Engineer: The target is a protein-tyrosine-phosphatase from Leptospira: MKEKIKVLFICLGNICRSPAAEGAFQNLVNQRKLEHIFEIDSCGTSGYHDGDLADPRTRKIAEKRGIRLTHRSRKLKKTDLAHFDYLLVMDENNFLDVISLTNEKKIQEKIFLFGKFRSDAGAPIVPDPYYKNETAFENVQDLVEDCSLGFLNFLGVDECLK

The starting minibinder is: MTEEERKLYFALRELILYFAQNGPEGNEELFYFAIEKAIELRKKHGLEDPDASRKFYEEYLKEQ

Modelled complex:
């Protein structure tokens, strides 16, 4: 029995970026018939929005892409650090917030900037759209979809299943 | 935070981003050193609060 690959998407509030990334990656995984080998979740470094659905603007853009976001915000738990295989953060602040929760290098090595997996030469971050306009939310959705493909390719599971 | 510490902090963040994007291979000690020093400055200046850290970064971006 194969253990699942456990992926956790992390941003500040868990209402804009990490829910969009979770939804985009889950959608890609479903399209590739890989849902049985992945466990996918998201959380926030702050608990301010705990229990909330994703931001209405985030949910609207996701729905246009055929993605229904039902995740409710939750704060990162220290047990998540041991449980998940990949800790995918959205920006530098998220990176520093998460990596400072442990001194264990083995756990610190699980932390990746999600934007690293983008297909172009842009910065390895997913910018926070919260105080910005609809275009910013659309750009985040485009970016997390692109990074989801790059991350799946990095994992190499597509090649094994071809 | 002094102007020198502020310059150092954001320089460390740029270095961390560079290695996070390009891989730290062959430079692992420098990468983790930069993280350690950025964390120390965060602790010293009250930036361990995620909202405070975000606000501080946004103020920096306005100056660029």
């Amino acid at each position: 029995m194969k253990e699942k690959i456990k992926v956790l998407f992390i941003c500040l509030g868990n209402i804009c970026r990490s829910p969009a990334a979770e939804g985009a990656f889950q959608n890609l995984v479903n399209q590739r018939k890989l849902e049985h080998i992945f466990e996918i979740d998201s959380c926030g470094t702050s608990g301010y929005h705990d229990g909330d659905l994703a931001d209405p603007r985030t949910r609207k853009i996701a729905e246009k892409r055929g993605i229904r976001l039902t995740h409710r915000s939750r704060k990162l738990k220290k047990t998540d650090l041991a449980h998940f295989d990949y800790l995918l953060v959205m920006d530098e602040n998220n990176f520093l917030d998460v990596i400072s929760l442990t001194n264990e290098k083995k756990i610190q090595e699980k932390i990746f900037l999600f934007g690293k997996f983008r297909s172009d030469a842009g910065a390895p971050i997913v910018p926070d759209p919260y105080y910005k306009n609809e275009t910013a939310f659309e750009n985040v959705q485009d970016l997390v979809e692109d990074c989801s493909l790059g991350f799946l390719n990095f994992l190499g599971v597509d090649e094994c299943l071809k | 935070m002094t102007e020198e510490e502020r310059k150092l902090y954001f320089a460390l963040r740029e270095l961390i981003l560079y290695f996070a994007q390009n891989g730290p291979e062959g430079n692992e000690e420098l990468f983790y050193f930069a993280i350690e020093k950025a964390i120390e400055l965060r602790k010293k200046h009250g930036l361990e609060d995620p909202d405070a850290s975000r606000k501080f970064y946004e103020e920096y971006l306005k100056e660029q």

Analyst: Every structure and outcome here is a computed view of the interface, not a laboratory measurement.

Engineer: Does D51H in the binder leave binding unchanged?

Analyst: No, predicted binding goes up a lot. D51, on helix 3, only grazes target L12 and S46. Histidine rests against both and hydrogen-bonds to S46, so its ring probably suits this loop surface better than a short, charged carboxylate. Nearby, binder P50 trades target D97 for S46, and binder S53 gains a hydrogen bond to D97. This variant becomes the template, the best design so far.

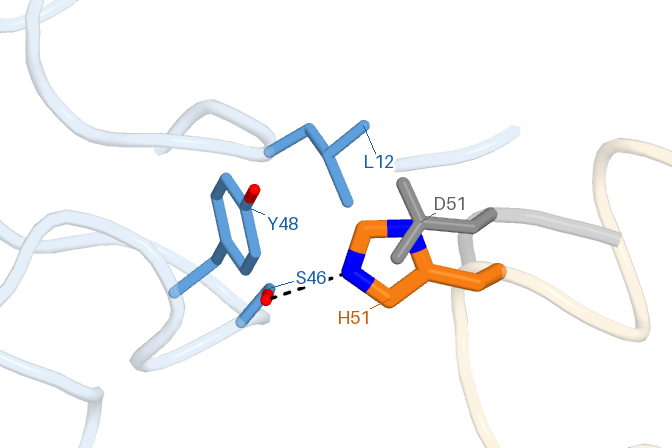
D51H beside target L12, S46 and Y48, with the old side chain gray, the new one orange and target residues blue. Each close-up shows one of several predicted models, with close polar atoms joined by dashes; the text follows the consensus of the predictions, so the two can differ.

Engineer: What happens to binding if we go with L17I?

Analyst: It improves in the prediction. On helix 1, leucine contacts target E92, F95 and L96. Isoleucine keeps E92 and F95 but leaves L96, while binder R54 picks up target N93. The contacts don't clearly explain the gain, though branching closer to the backbone may fit better. I17 joins the template.

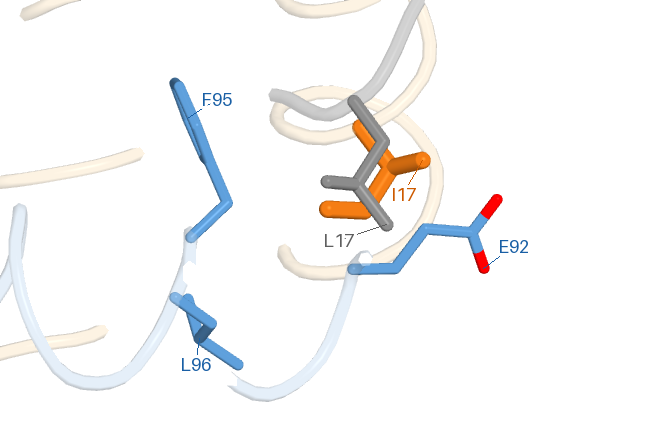
L17I with target E92, F95 and L96.

Engineer: Is I17N with A20M likely to make the binder stickier toward the target?

Analyst: No, it is predicted to be far less sticky. Polar N17 stays against target E92 but loses F95. M20, a turn along helix 1, reaches beyond alanine's F95 contact to target E92 and L113, while binder I16, R42 and S53 lose contacts. Lost hydrophobic packing at 17 or crowding at 20 could be responsible; this trial can't separate them.

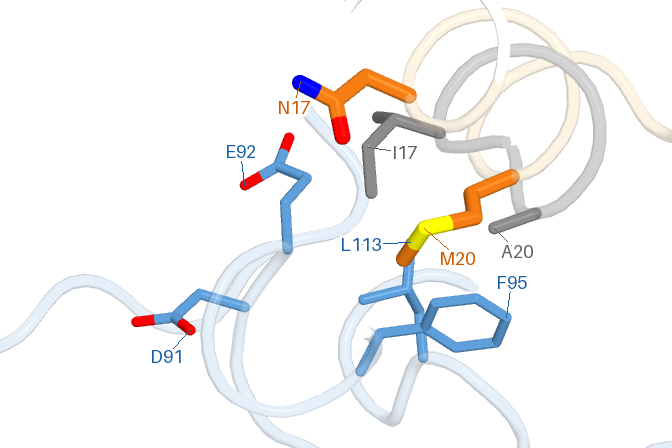
I17N and A20M with target D91, E92, F95 and L113.

Engineer: If the binder carried Q21R and S53Y, would its binding get stronger?

Analyst: No, it would be expected to weaken sharply. Q21 hydrogen-bonds to target E92 and, through backbone, to K116. Arginine keeps the packing against target P124 but bonds to the backbone of D120 and G122 instead. Y53 exchanges serine's bond to target D97 for one to E92 and leans on N93. The binder shifts, and its R13 and I16 come off target L96. The larger side chains may not fit the earlier pose, but neither can be singled out.

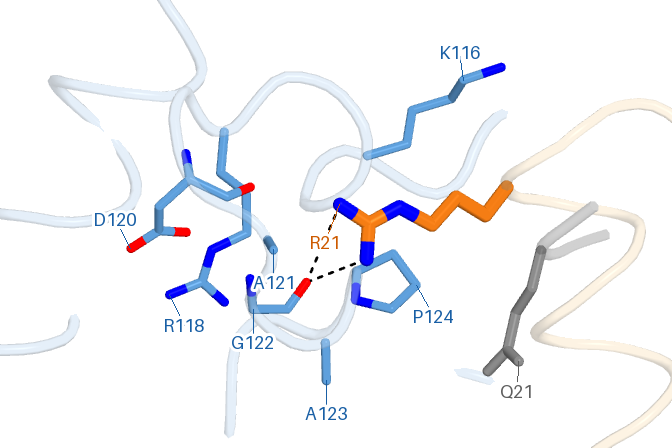
Q21R with target K116, D120, G122 and P124.

Engineer: Does the I17A variant bind more tightly than the template does?

Analyst: No, less tightly, as modelled. Alanine still meets target E92 but falls short of F95, and binder S53 loses its bond to target D97. This suggests position 17 needs enough nonpolar bulk to reach the aromatic ring.

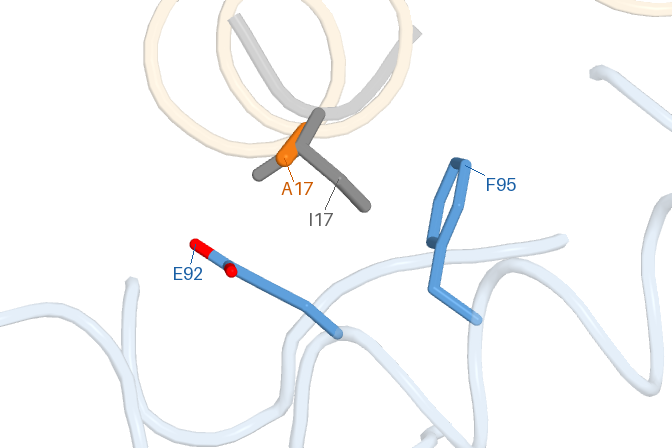
I17A with target E92 and F95.

Engineer: Does R42N with Y57S leave binding unchanged?

Analyst: No, predicted binding drops steeply. In the template, R42 on helix 2 forms a salt bridge with target D97 and lies against S100, while Y57 on helix 3 just brushes target N93. The variant can't be placed reliably, so its contacts are unknown. Short, neutral asparagine cannot replace that salt bridge, which is a plausible cause, though Y57S may contribute.

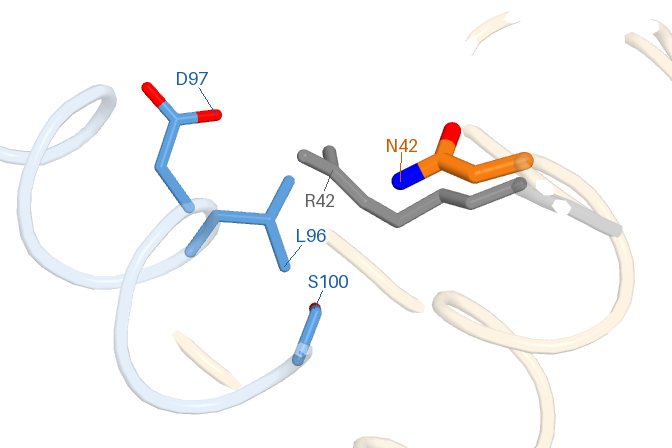
R42N, laid onto the earlier design's pose, with target L96, D97 and S100.

Engineer: What happens to binding with F31P and Y57T?

Analyst: Computed binding gets weaker. F31 lightly touches target F95 and I99, whereas proline has no consistent partner. T57 skims target N93, as tyrosine does. New contacts appear, including a salt bridge from binder R13 to target E92, but the hydrogen bonds to target K116 and D97 go. Proline lacks a backbone NH and may disturb helix 2, though its effect isn't isolated.

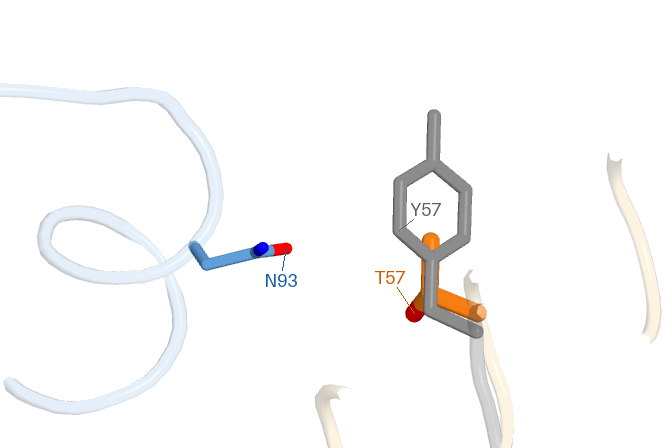
Y57T with target N93.

Engineer: Are Y9A and Y57F likely to make the binder stickier?

Analyst: No, much less sticky, by the prediction. On helix 1, A9 gives up tyrosine's faint contact with target L96. Position 57 moves from grazing target N93 to grazing L96, and binder S53 loses its bond to target D97. These modest changes don't explain so large a drop. Either tyrosine might help support the binder's own fold.

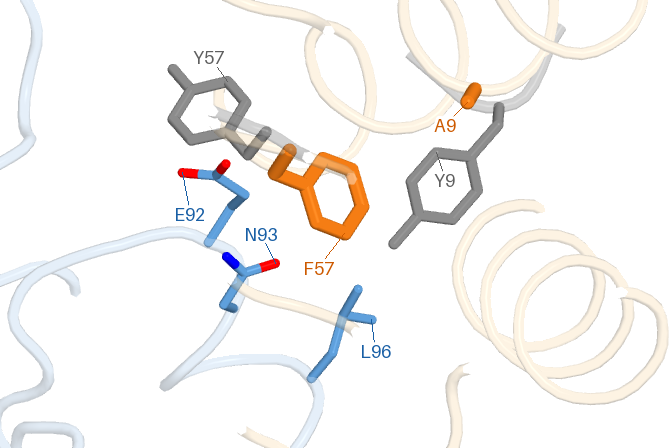
Y9A and Y57F, with the old binder laid onto the new pose, beside target E92, N93 and L96.

Engineer: If the binder carried I16V, would its binding get stronger?

Analyst: No, it is predicted to weaken greatly. I16, on helix 1, sits against target F95 and L96, and with valine no dependable binding arrangement emerges. Valine is only one carbon smaller, so this hydrophobic patch seems to need isoleucine's full reach.

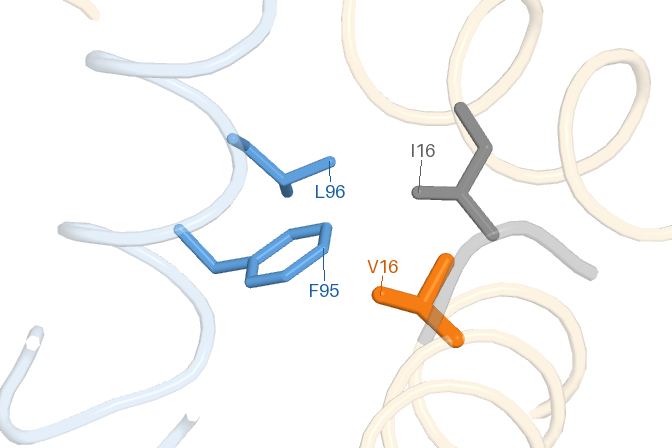
I16V with target F95 and L96.

Engineer: Does the variant with Q21I and F31Y bind more tightly than the template?

Analyst: Yes, more tightly in the prediction. I21 drops glutamine's hydrogen bond to target E92 but keeps the backbone bond to K116 and the packing against P124. Y31, like phenylalanine, only skims target F95 and I99. Binder R13 gains a salt bridge with target E92. A nonpolar residue at 21 may suit the proline and leave E92 free for R13, but neither substitution is tested alone. Both enter the template.

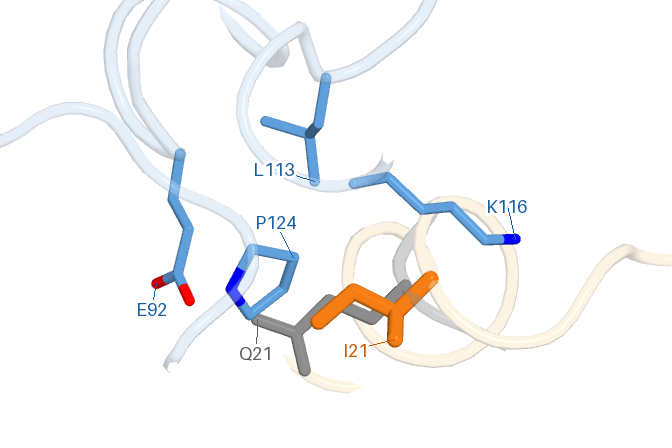
Q21I with target E92, L113, K116 and P124.

Engineer: Does Y31M leave binding unchanged?

Analyst: Yes, predicted binding is about the same. Methionine loses tyrosine's glancing contact with target F95 and I99, while binder Y32 gains a hydrogen bond to target E109. Position 31 appears to add little directly to the interface. The template keeps Y31.

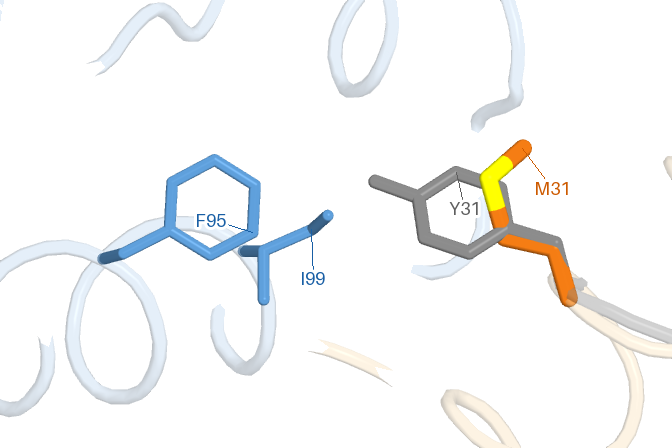
Y31M with target F95 and I99.

Engineer: What happens to binding if we go with N22W and E36T?

Analyst: Nothing really; it is computed to be roughly unchanged. N22, on helix 1, hardly reaches target K116, and tryptophan finds no lasting contact. On helix 2, position 36 brushes target N103 with either side chain. Both positions seem peripheral, and the template stays as it is.

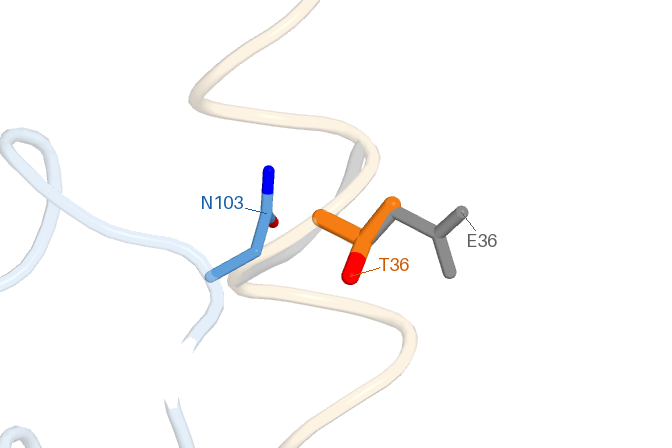
E36T with target N103.

Engineer: Is A20L likely to make the binder stickier?

Analyst: No, it is expected to be far less sticky. Leucine keeps alanine's contact with target F95 and adds L113 and a backbone hydrogen bond to K116. However, binder I17 loses target F95, binder Y32 loses target Q108, and binder R42 loses its hydrogen bond to target S100. Extra bulk here probably pries other contacts apart, which would also fit the trial containing A20M.

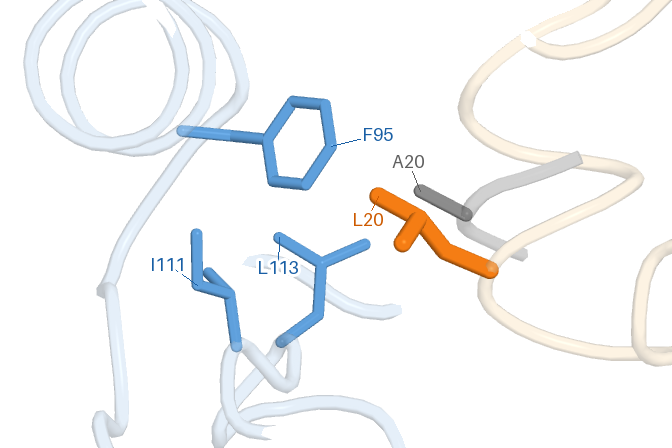
A20L with target F95, I111 and L113.

Engineer: If the binder carried R42T, would its binding get stronger?

Analyst: No, modelled binding would weaken severely. In this template, arginine lies along target L96 and S100, hydrogen-bonds to S100 and pairs with the negative charge of D97. Threonine holds none of these, and the salt bridge from binder R13 to target E92 also goes. The site appears to need arginine's length, charge or both.

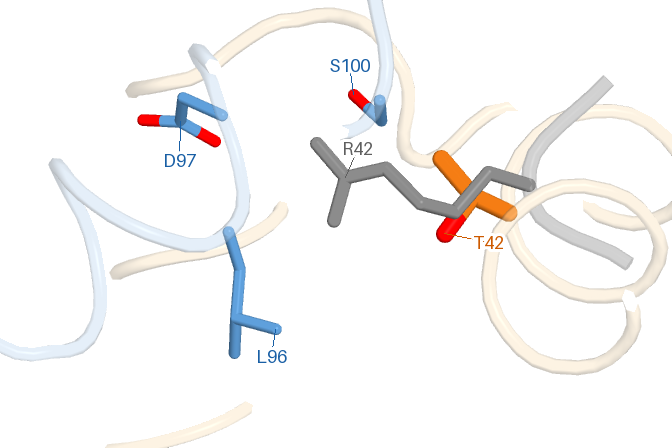
R42T with target L96, D97 and S100.

Engineer: Does the I17R variant bind more tightly than the template?

Analyst: No, far less tightly, as predicted. R17 stays against target E92 and forms a salt bridge with it, but loses F95. Binder R13 loses its own bridge to E92, and binder S53 its bond to target D97. The new charge pair seems merely to replace an existing one, at the cost of hydrophobic packing.

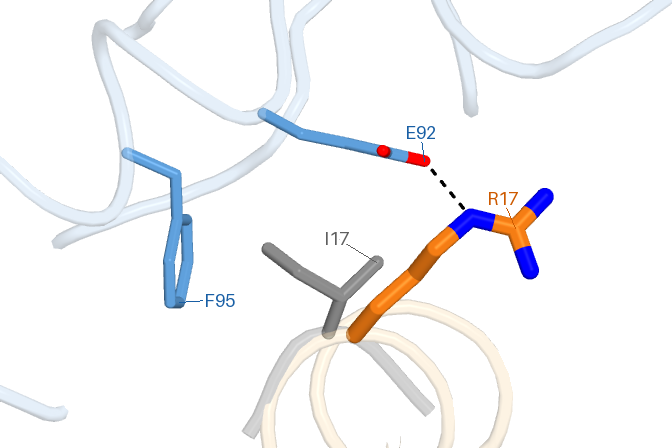
I17R with target E92 and F95.

Engineer: Does R42S leave binding unchanged?

Analyst: No, predicted binding falls a long way. Serine keeps none of arginine's hold on target L96, D97 and S100, and binder R13 again loses its salt bridge with target E92. As with threonine, a small polar side chain apparently cannot span the gap.

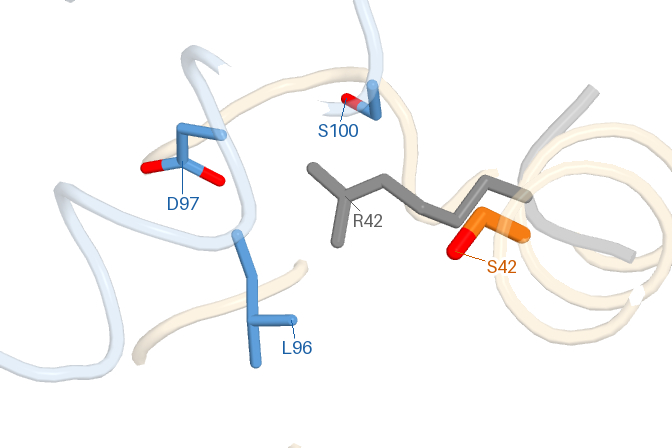
R42S with target L96, D97 and S100.

Engineer: Which design comes out best overall?

Analyst: The one carrying L17I, Q21I, F31Y and D51H. Its interface is modelled with confidence, and its predicted binding is far better than the starting design's. Its sequence is: MTEEERKLYFALRELIIYFAINGPEGNEELYYFAIEKAIELRKKHGLEDPHASRKFYEEYLKEQ

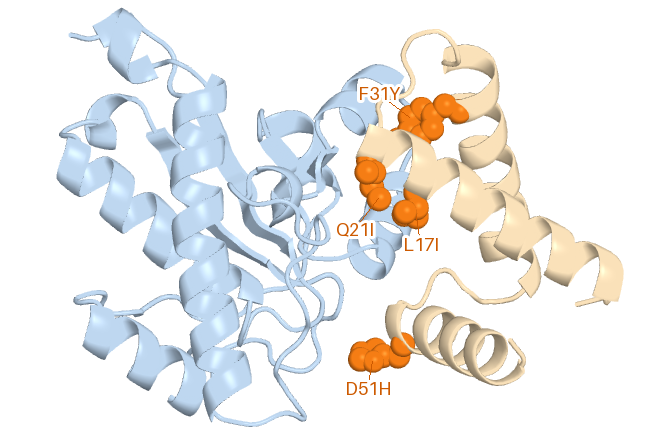
The final complex, with the target pale blue, the binder pale orange and the side chains that differ from the start as orange spheres.

Engineer: What does this target want from a binder?

Analyst: The predictions favor closely fitted nonpolar side chains around target F95 and L96: isoleucine at binder 16 and 17, and a small alanine at 20. Beside that patch, they favor long, positive side chains, with binder R42 pairing with target D97 and binder R13 with target E92. Histidine at binder 51 suits target L12 and S46, and isoleucine at binder 21, favored together with Y31, covers target P124. Binder Y32, I35 and I39 add packing, though they, like R13, are never varied.

The predictions argue against shortening binder 16 or 42, putting a small, polar or charged residue at 17, or enlarging 20. Proline in helix 2 and replacing the tyrosines at 9 and 57 also look risky, though that evidence comes from paired substitutions. Binder 22, 31 and 36 tolerate some change. A new contact tends not to help predicted binding when it displaces the packing on target F95 and L96.